A phenylalanine on a surface loop, with a methionine close by, is the most distinctive residue of this site on a bacterial DUF1570 domain-containing protein.

Target sequence: MGVKEQMISILKSGETQRISFSFTGSTGATVSVDARSFARVADALRSGSIAVVEGRFPNDIAMYSARNDTANGFAANTFYLGNNPRYSRLFNALICHEAVHASFDLTRSAMPWVDNEAAGYIAQAYYARNSGLPRMAYEFGSHAIHAYSIVENMRARNTSDVAFFLGVLRDSLAADPMYHSYIGGQFSGDG

Starting design, a 63-residue minibinder: MSSYSEREKEELKKRFHEKVKELEELKEEGEIKIDEQFVLDIVSVYRYNFGDPNLDVSKLTEN

This is the structural model for those sequences.
Amino acid sequence: MGVKEQMISILKSGETQRISFSFTGSTGATVSVDARSFARVADALRSGSIAVVEGRFPNDIAMYSARNDTANGFAANTFYLGNNPRYSRLFNALICHEAVHASFDLTRSAMPWVDNEAAGYIAQAYYARNSGLPRMAYEFGSHAIHAYSIVENMRARNTSDVAFFLGVLRDSLAADPMYHSYIGGQFSGDG
Amino acid sequence: MSSYSEREKEELKKRFHEKVKELEELKEEGEIKIDEQFVLDIVSVYRYNFGDPNLDVSKLTEN
């Protein structure tokens, strides 16, 4: 089974199908992710309207590129993976994270970049929880630990703590030098 | 995606190794059980966050 077929399987899995959440974005707009979000991406992978490129990075990361970026050599509507697509639950969670971006791209959604990333991390944490990825694996993730707290509080229906940890997650993203050029910017899906 | 500075990465790697050592001790004492999926998860997290494939998990994988 190739990596594309593996990604389709992850996006259609029971663990992924149980991901359903919404939150109030930083502009006040509702940001929503559910099983249809992931199914849309799985269908696009199957039809070839979204491509997969392995071996782009030296480590086990994933990235969805919504737009052509000639300066960095990224094609639109493409997942870029590291050298080792793995059967780890972390890899599966990372695929769910990037699929959120792909789903928003396919629906031409627009939102502050920080909300797009927060949605990705929350989906990642939801997959991790649904699949049984141990908490120890999140203690060392720079943003993922906050998203895990959001998911725990969403499931407990503790809306005030969800809002609190969402603020913590956004602050964590805004403070990250990796994302400095995106602070205050927009994600704008184009199909 | 990890965004730690090199100094932060080295400090966190040290703490990660200390945590792994604690798990090894608990397993040896019979306090916990560790399966292959857990080990794969830990290796994957280490590689992802630190970019380093050199985590020794041999004592976690013994049965």

All structures and outcomes here are computed from models of the interface, and none is measured. Changes are always in the binder, and each candidate is built from and compared with the best design so far.

Problem: What happens with Met1 to Trp, at the tip of the opening loop, and Val45 to Ala, in the second helix?

Solution: The pair is predicted to be helpful and is kept. Met1 touches only the target's Met178, while the larger Trp also reaches Ile61 and makes backbone hydrogen bonds with Tyr121 and Tyr179. Ala45 retains the target's Ala137 but loses Leu90. Either change could account for the gain.

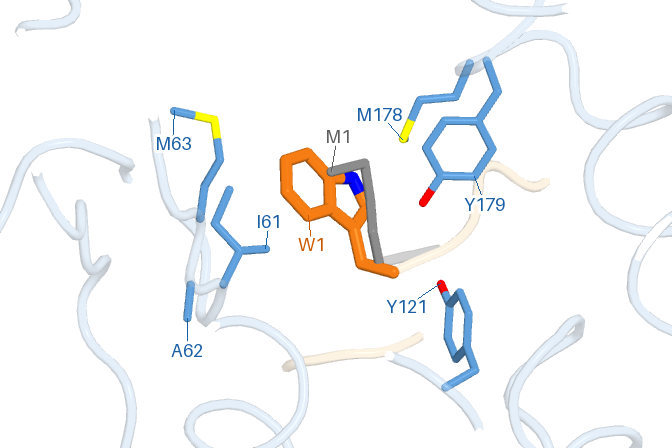
Met1 to Trp near the target's Ile61, Tyr121, Met178 and Tyr179, with the old side chain gray, the new one orange and target residues blue. In every panel, a dashed line is a polar contact in that particular model; the description keeps to bonds found in a majority of the models.

Problem: How do Phe16 to Tyr and Val20 to Pro, both in the first helix, fare?

Solution: They are predicted to be very harmful, leaving no reliable binding pose. Phe16 rests against the target's Met136 and Phe140, where a hydroxyl may be unwelcome. Val20 only grazes that methionine, but proline could disrupt the helix.

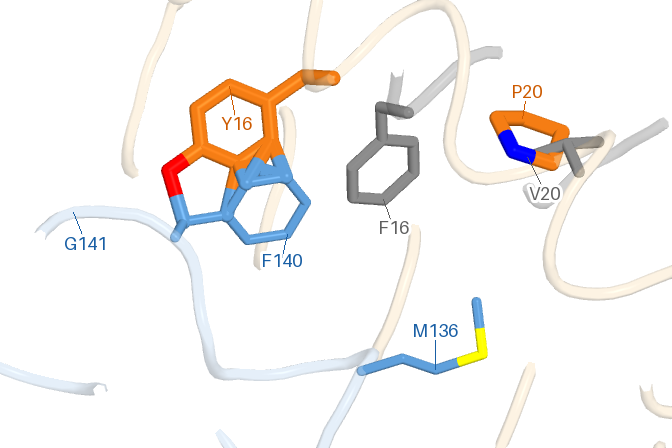
Phe16 to Tyr and Val20 to Pro beside the target's Met136 and Phe140.

Problem: What about Phe16 to Asp with Asp41 to His, one in each helix?

Solution: The prediction is very harmful, with no dependable pose. One change puts charge against a hydrophobic patch. The other removes the carboxylate that forms a salt bridge with the target's Arg89 and accepts a hydrogen bond from its backbone. Either could be enough.

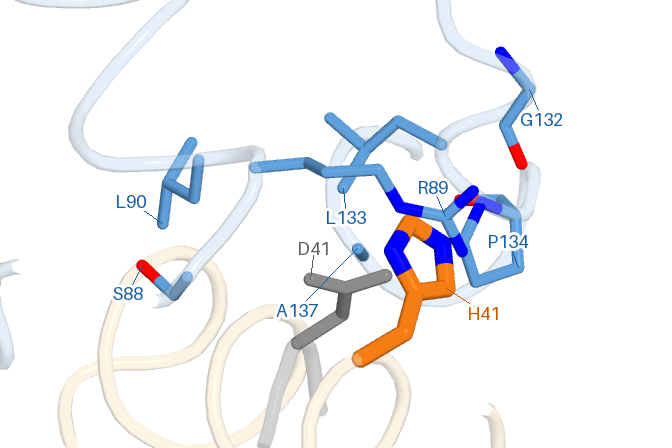
Asp41 to His, laid onto the earlier pose, near the target's Ser88, Arg89 and Leu90.

Problem: In the second helix, what comes of Gln37 to Leu and Leu40 to Asn?

Solution: This candidate is predicted to be helpful and becomes the best design so far. Leu37 still lies against the target's Arg89 but gives up glutamine's hydrogen bond to the Tyr87 backbone. Asn40 takes over that bond and adds contact with the target's Ser88. The polar group may be better placed here.

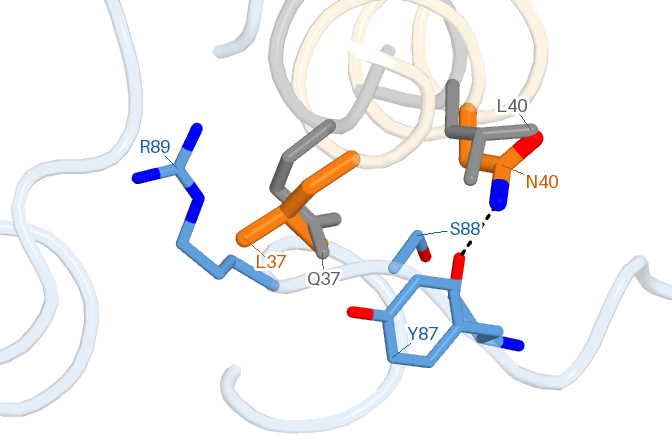
Gln37 to Leu and Leu40 to Asn beside the target's Tyr87, Ser88 and Arg89.

Problem: Suppose we make Leu12 to Thr, in the first helix, and Asn40 to Gly?

Solution: Together they are predicted to be very harmful. Thr12 still touches the target's Phe140, but Gly40 has no side chain to bond with the Tyr87 backbone. The binder's Asp41 also loses its backbone bond to the target's Arg89, suggesting that the neighborhood loosens.

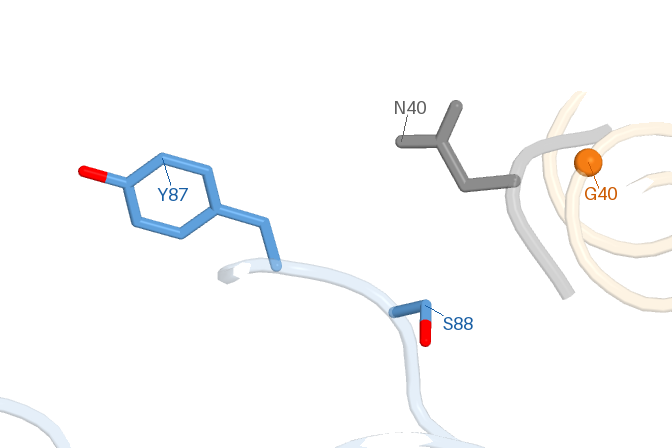
Asn40 to Gly beside the target's Tyr87 and Ser88.

Problem: What do Glu36 to Arg and Arg47 to Thr do in the second helix?

Solution: They are predicted to be helpful, and both carry forward. Position 36 makes no lasting target contact either way. Thr47 trades a salt bridge with the target's Asp60 for contact with Pro85. A compact residue may fit better, though these contacts do not clearly explain the gain.

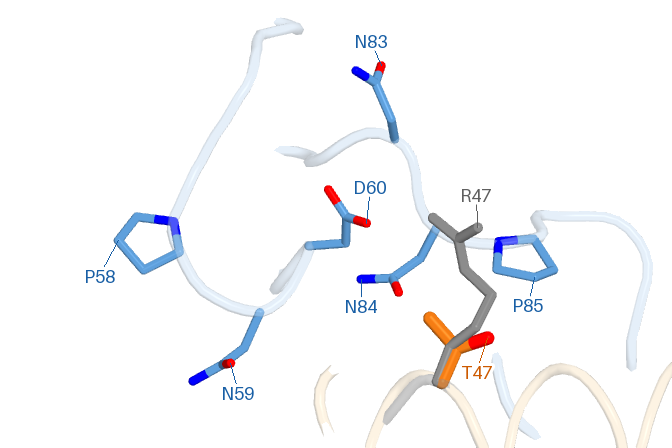
Arg47 to Thr near the target's Asp60 and Pro85.

Problem: How does Phe16 to Leu fare alongside Asn49 to Val, in the second helix?

Solution: The pair is predicted to be very harmful, and the pose becomes uncertain. Both original residues touch the target's Phe140. Leucine is hydrophobic but lacks a flat ring, so shape may matter, although Val49 could equally be responsible.

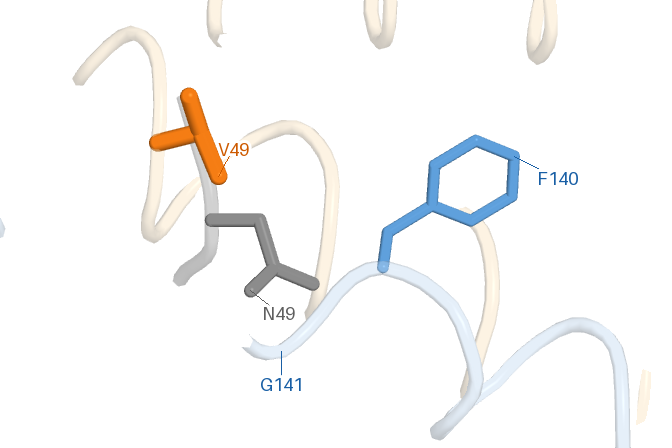
Asn49 to Val, laid onto the earlier pose, beside the target's Phe140 and Gly141.

Problem: What if we restore two starting residues, with Trp1 to Met and Thr47 to Arg?

Solution: Reverting is predicted to be harmful. Met1 keeps the target's Ile61 and exchanges Leu94 for Met178. Arg47 leaves the target's Pro85, regains the Asp60 salt bridge and bonds to the Asn83 backbone. Extra polar contacts do not guarantee a better design.

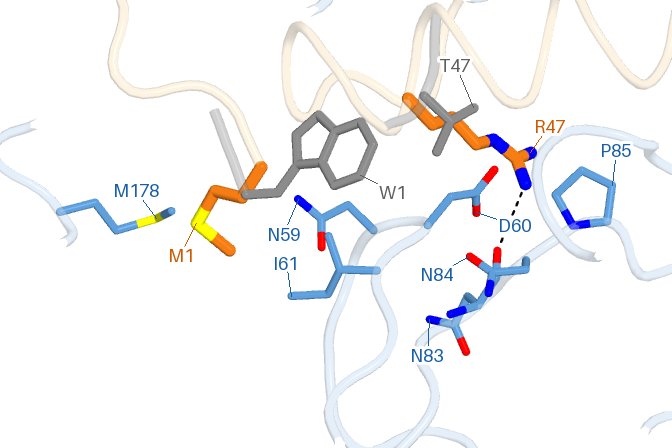
Trp1 to Met and Thr47 to Arg near the target's Asp60, Ile61, Pro85 and Met178.

Problem: What follows from Tyr4 to Trp, Val20 to Phe, Asp41 to Glu and Val43 to Trp?

Solution: The set is predicted to be very harmful, with no trustworthy pose. Every side chain grows, so crowding is plausible. Glu41 keeps the charge but may overreach the target's Arg89, while Trp4 could disturb the opening loop's hydrogen bonds to the target backbone at Phe140 and Ser142.

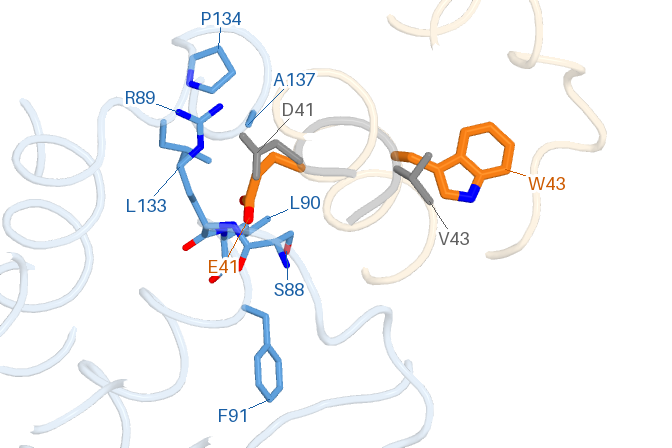
Asp41 to Glu and Val43 to Trp, laid onto the earlier pose, near the target's Ser88, Arg89 and Leu90.

Problem: How about Ser3 to Tyr, in the opening loop, with Ser44 to Asn, in the second helix?

Solution: Very harmful is the prediction, and no convincing pose emerges. The binder's Ser3 and Ser44 hydrogen bond to the target's Asp176 and Ser88, respectively. Larger residues may upset those bonds in this setting.

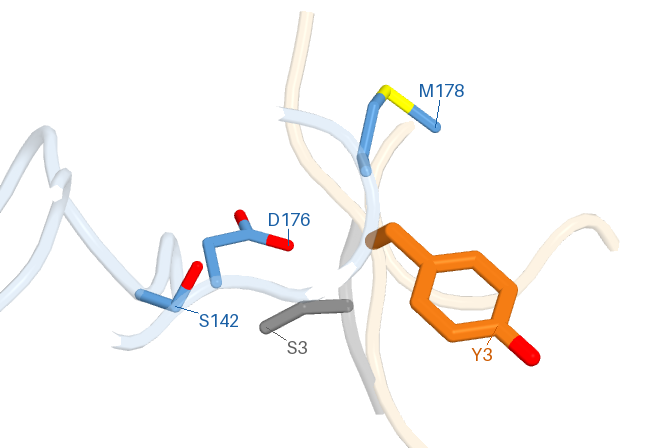
Ser3 to Tyr near the target's Ser142, Asp176 and Met178.

Problem: And Ser3 to Tyr with Lys19 to Tyr, in the first helix?

Solution: This too is predicted to be very harmful. Tyr3 lies against the target's Asp176 and Pro177 without serine's hydrogen bond. Tyr19 keeps the target's Met136 and Phe140 but replaces a salt bridge to Glu139 with a hydrogen bond. Those polar losses may contribute.

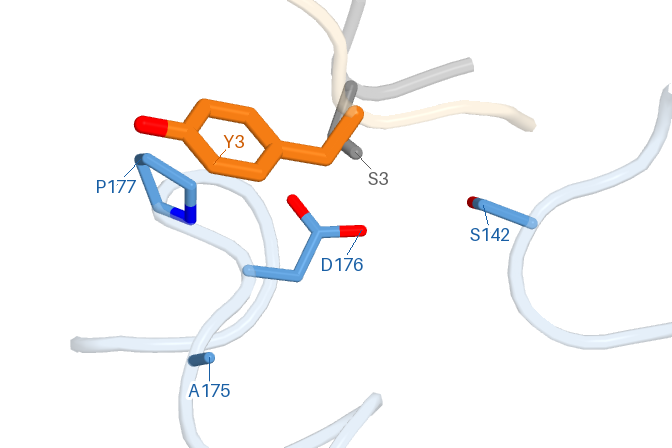
Ser3 to Tyr beside the target's Ala175, Asp176 and Pro177.

Problem: What do Leu37 to Gln, Ser44 to Trp, Ala45 to Trp and Tyr48 to Asp do to the second helix?

Solution: They are predicted to be very harmful, leaving the binder's placement uncertain. Two bulky rings replace small residues facing the target's Ser88, Leu90 and Ala137, probably causing clashes. Asp48 also substitutes charge for a ring that covers the target's Leu90 and Leu94.

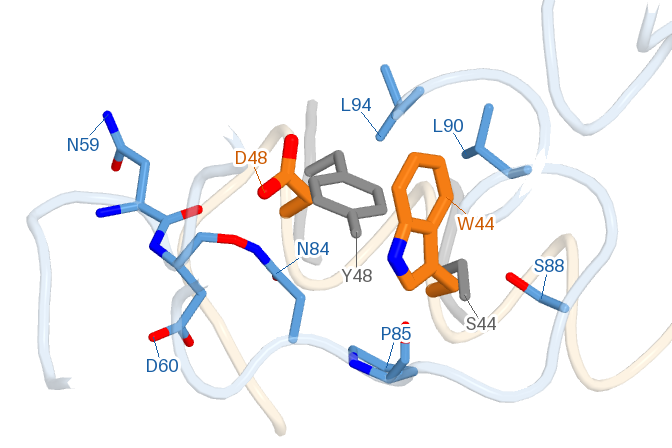
Tyr48 to Asp and Ser44 to Trp, laid onto the earlier pose, near the target's Ser88, Leu90 and Leu94.

Problem: What is the effect of Tyr4 to Ala, Phe16 to Tyr, Lys19 to Gln and Asn40 to Val?

Solution: The combination is predicted to be very harmful and gives no reliable pose. The first three changes alter residues surrounding the target's Phe140, and Val40 cannot supply the side-chain bond to its Tyr87 backbone. Blame cannot be narrowed further.

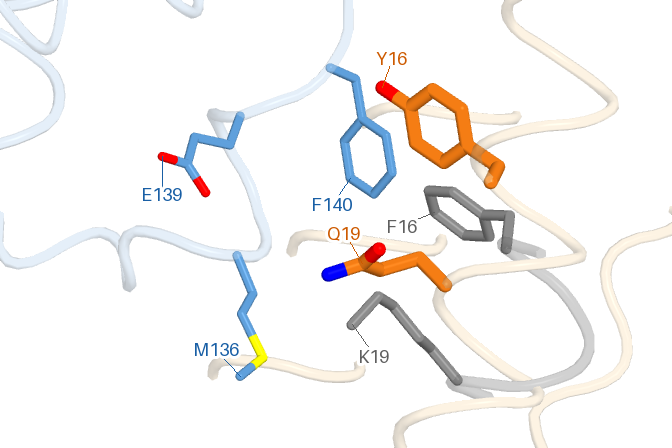
Phe16 to Tyr and Lys19 to Gln beside the target's Met136, Glu139 and Phe140.

Problem: Where do Leu12 to Val and Thr47 to Asn lead?

Solution: These changes are predicted to be harmful. Val12 still meets the target's Phe140, and Asn47 moves from its Pro85 to Asn59 and Asp60. However, the binder's Lys19 and Asn49 both lose Phe140, and the Glu139 salt bridge disappears, suggesting a poorer fit around that ring.

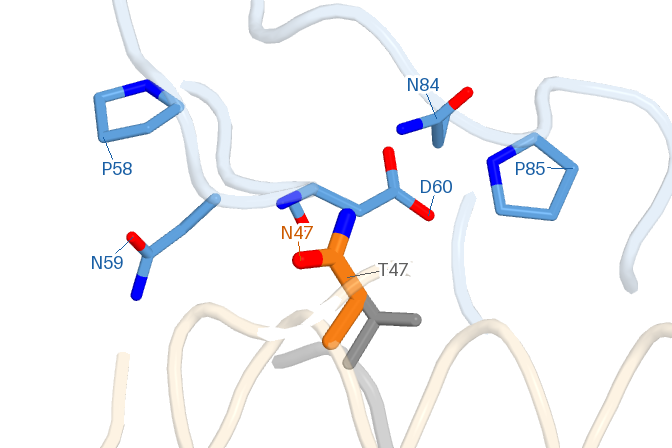
Thr47 to Asn near the target's Asn59, Asp60 and Pro85.

Problem: What happens when Lys19 to Tyr accompanies Thr47 to Arg?

Solution: The result is predicted to be very harmful. Tyr19 again turns the salt bridge with the target's Glu139 into a hydrogen bond, and Arg47 again abandons Pro85 for Asp60. The contacts do not explain so large a drop.

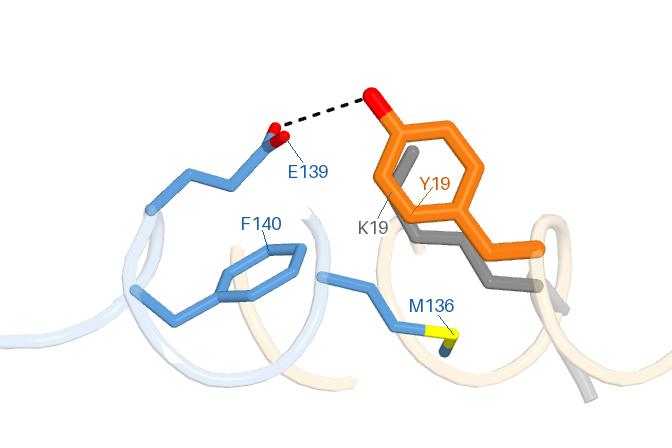
Lys19 to Tyr beside the target's Met136, Glu139 and Phe140.

Problem: What about Ser3 to Tyr, Glu8 to Ile, Lys19 to Tyr and Ser44 to Asn together?

Solution: The four are predicted to be helpful and are all kept. Asn44 preserves serine's contacts with the target's Ser88 and Leu90, adding Ile61 and a hydrogen bond to the Pro85 backbone. Tyr3 spreads across the target's Ala175, Asp176 and Pro177, and Tyr19 bonds to Glu139. Position 8, in the first helix, makes no steady contact before or after. Three of these changes fared badly in pairs, so their value seems to depend on context.

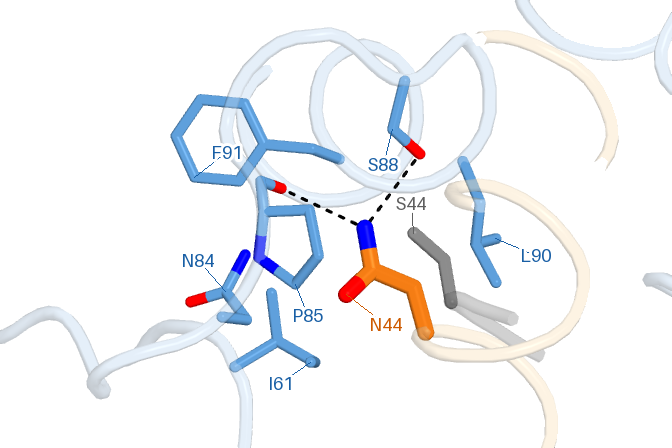
Ser44 to Asn among the target's Ile61, Pro85, Ser88 and Leu90.

Problem: How do Ser2 to Asn, Tyr3 to Lys, Leu23 to Val and Thr47 to Ser fare?

Solution: They are predicted to be very harmful. The first three lose their respective holds on the target's Ser172, the stretch from Ala175 to Pro177, and Met136. Ser47 bonds to the target's Asp60 backbone but gives up threonine's broader packing. The combined loss of contact probably explains it.

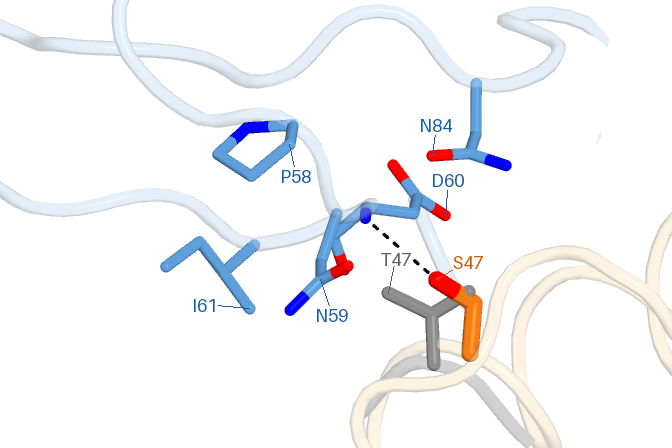
Thr47 to Ser beside the target's Asn59, Asp60 and Ile61.

Problem: What comes of Phe16 to Lys, Tyr19 to Trp, Leu37 to Thr and Asn44 to Asp?

Solution: This set is predicted to be very harmful, with no dependable pose. Lys16 brings charge to the target's Met136 and Phe140, where Trp19 adds bulk. Thr37 shortens a side chain lying along the target's Tyr87 to Arg89, and Asp44 cannot donate asparagine's hydrogen bond to the Pro85 backbone. Any could contribute.

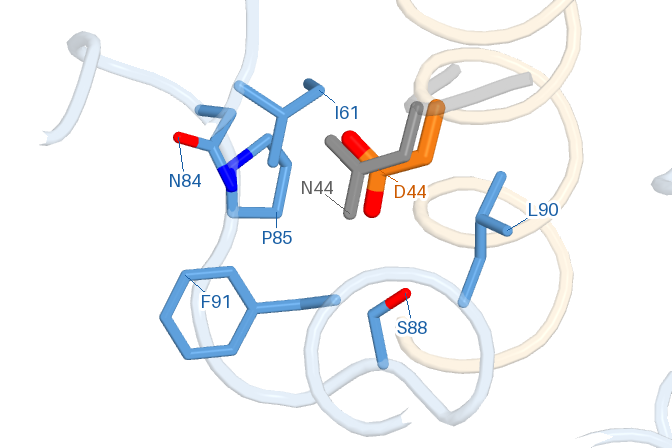
Asn44 to Asp, laid onto the earlier pose, near the target's Pro85, Ser88 and Leu90.

The best design overall is the candidate that adds Tyr3, Ile8, Tyr19 and Asn44, also carrying Trp1, Arg36, Leu37, Asn40, Ala45 and Thr47. It is predicted to be far better than the start, with a confidently modelled interface.

Final sequence: WSYYSERIKEELKKRFHEYVKELEELKEEGEIKIDRLFVNDIVNAYTYNFGDPNLDVSKLTEN

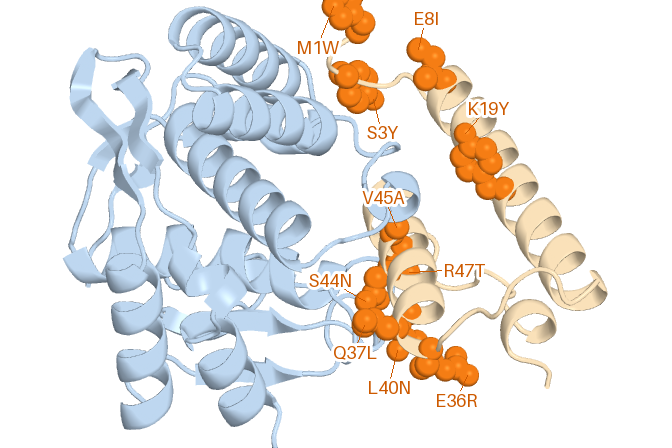
The final complex, with the target pale blue, the binder pale orange and side chains that differ from the start as orange spheres.

What does this target want? The predictions favor hydrophobic cover for its Met136 and Phe140, supplied by the binder's Leu12, Phe16, Tyr19, Leu23, Ile42 and Phe50. Along the target's stretch from Pro85 to Leu90, they favor short polar side chains that reach the backbone: Asn40, Asp41, which also pairs with Arg89, and Asn44 when accompanied by its partner changes. The binder's small Ala45, compact Thr47 and aromatic Tyr48 continue that face, while its Tyr3 covers the target's Ala175 to Pro177.

The predictions argue against replacing the binder's Phe16 or Asp41, removing the amide at 40, shortening Leu12, or putting bulky rings at 44 and 45. Since every candidate combines changes, these preferences are inferences about positions working together.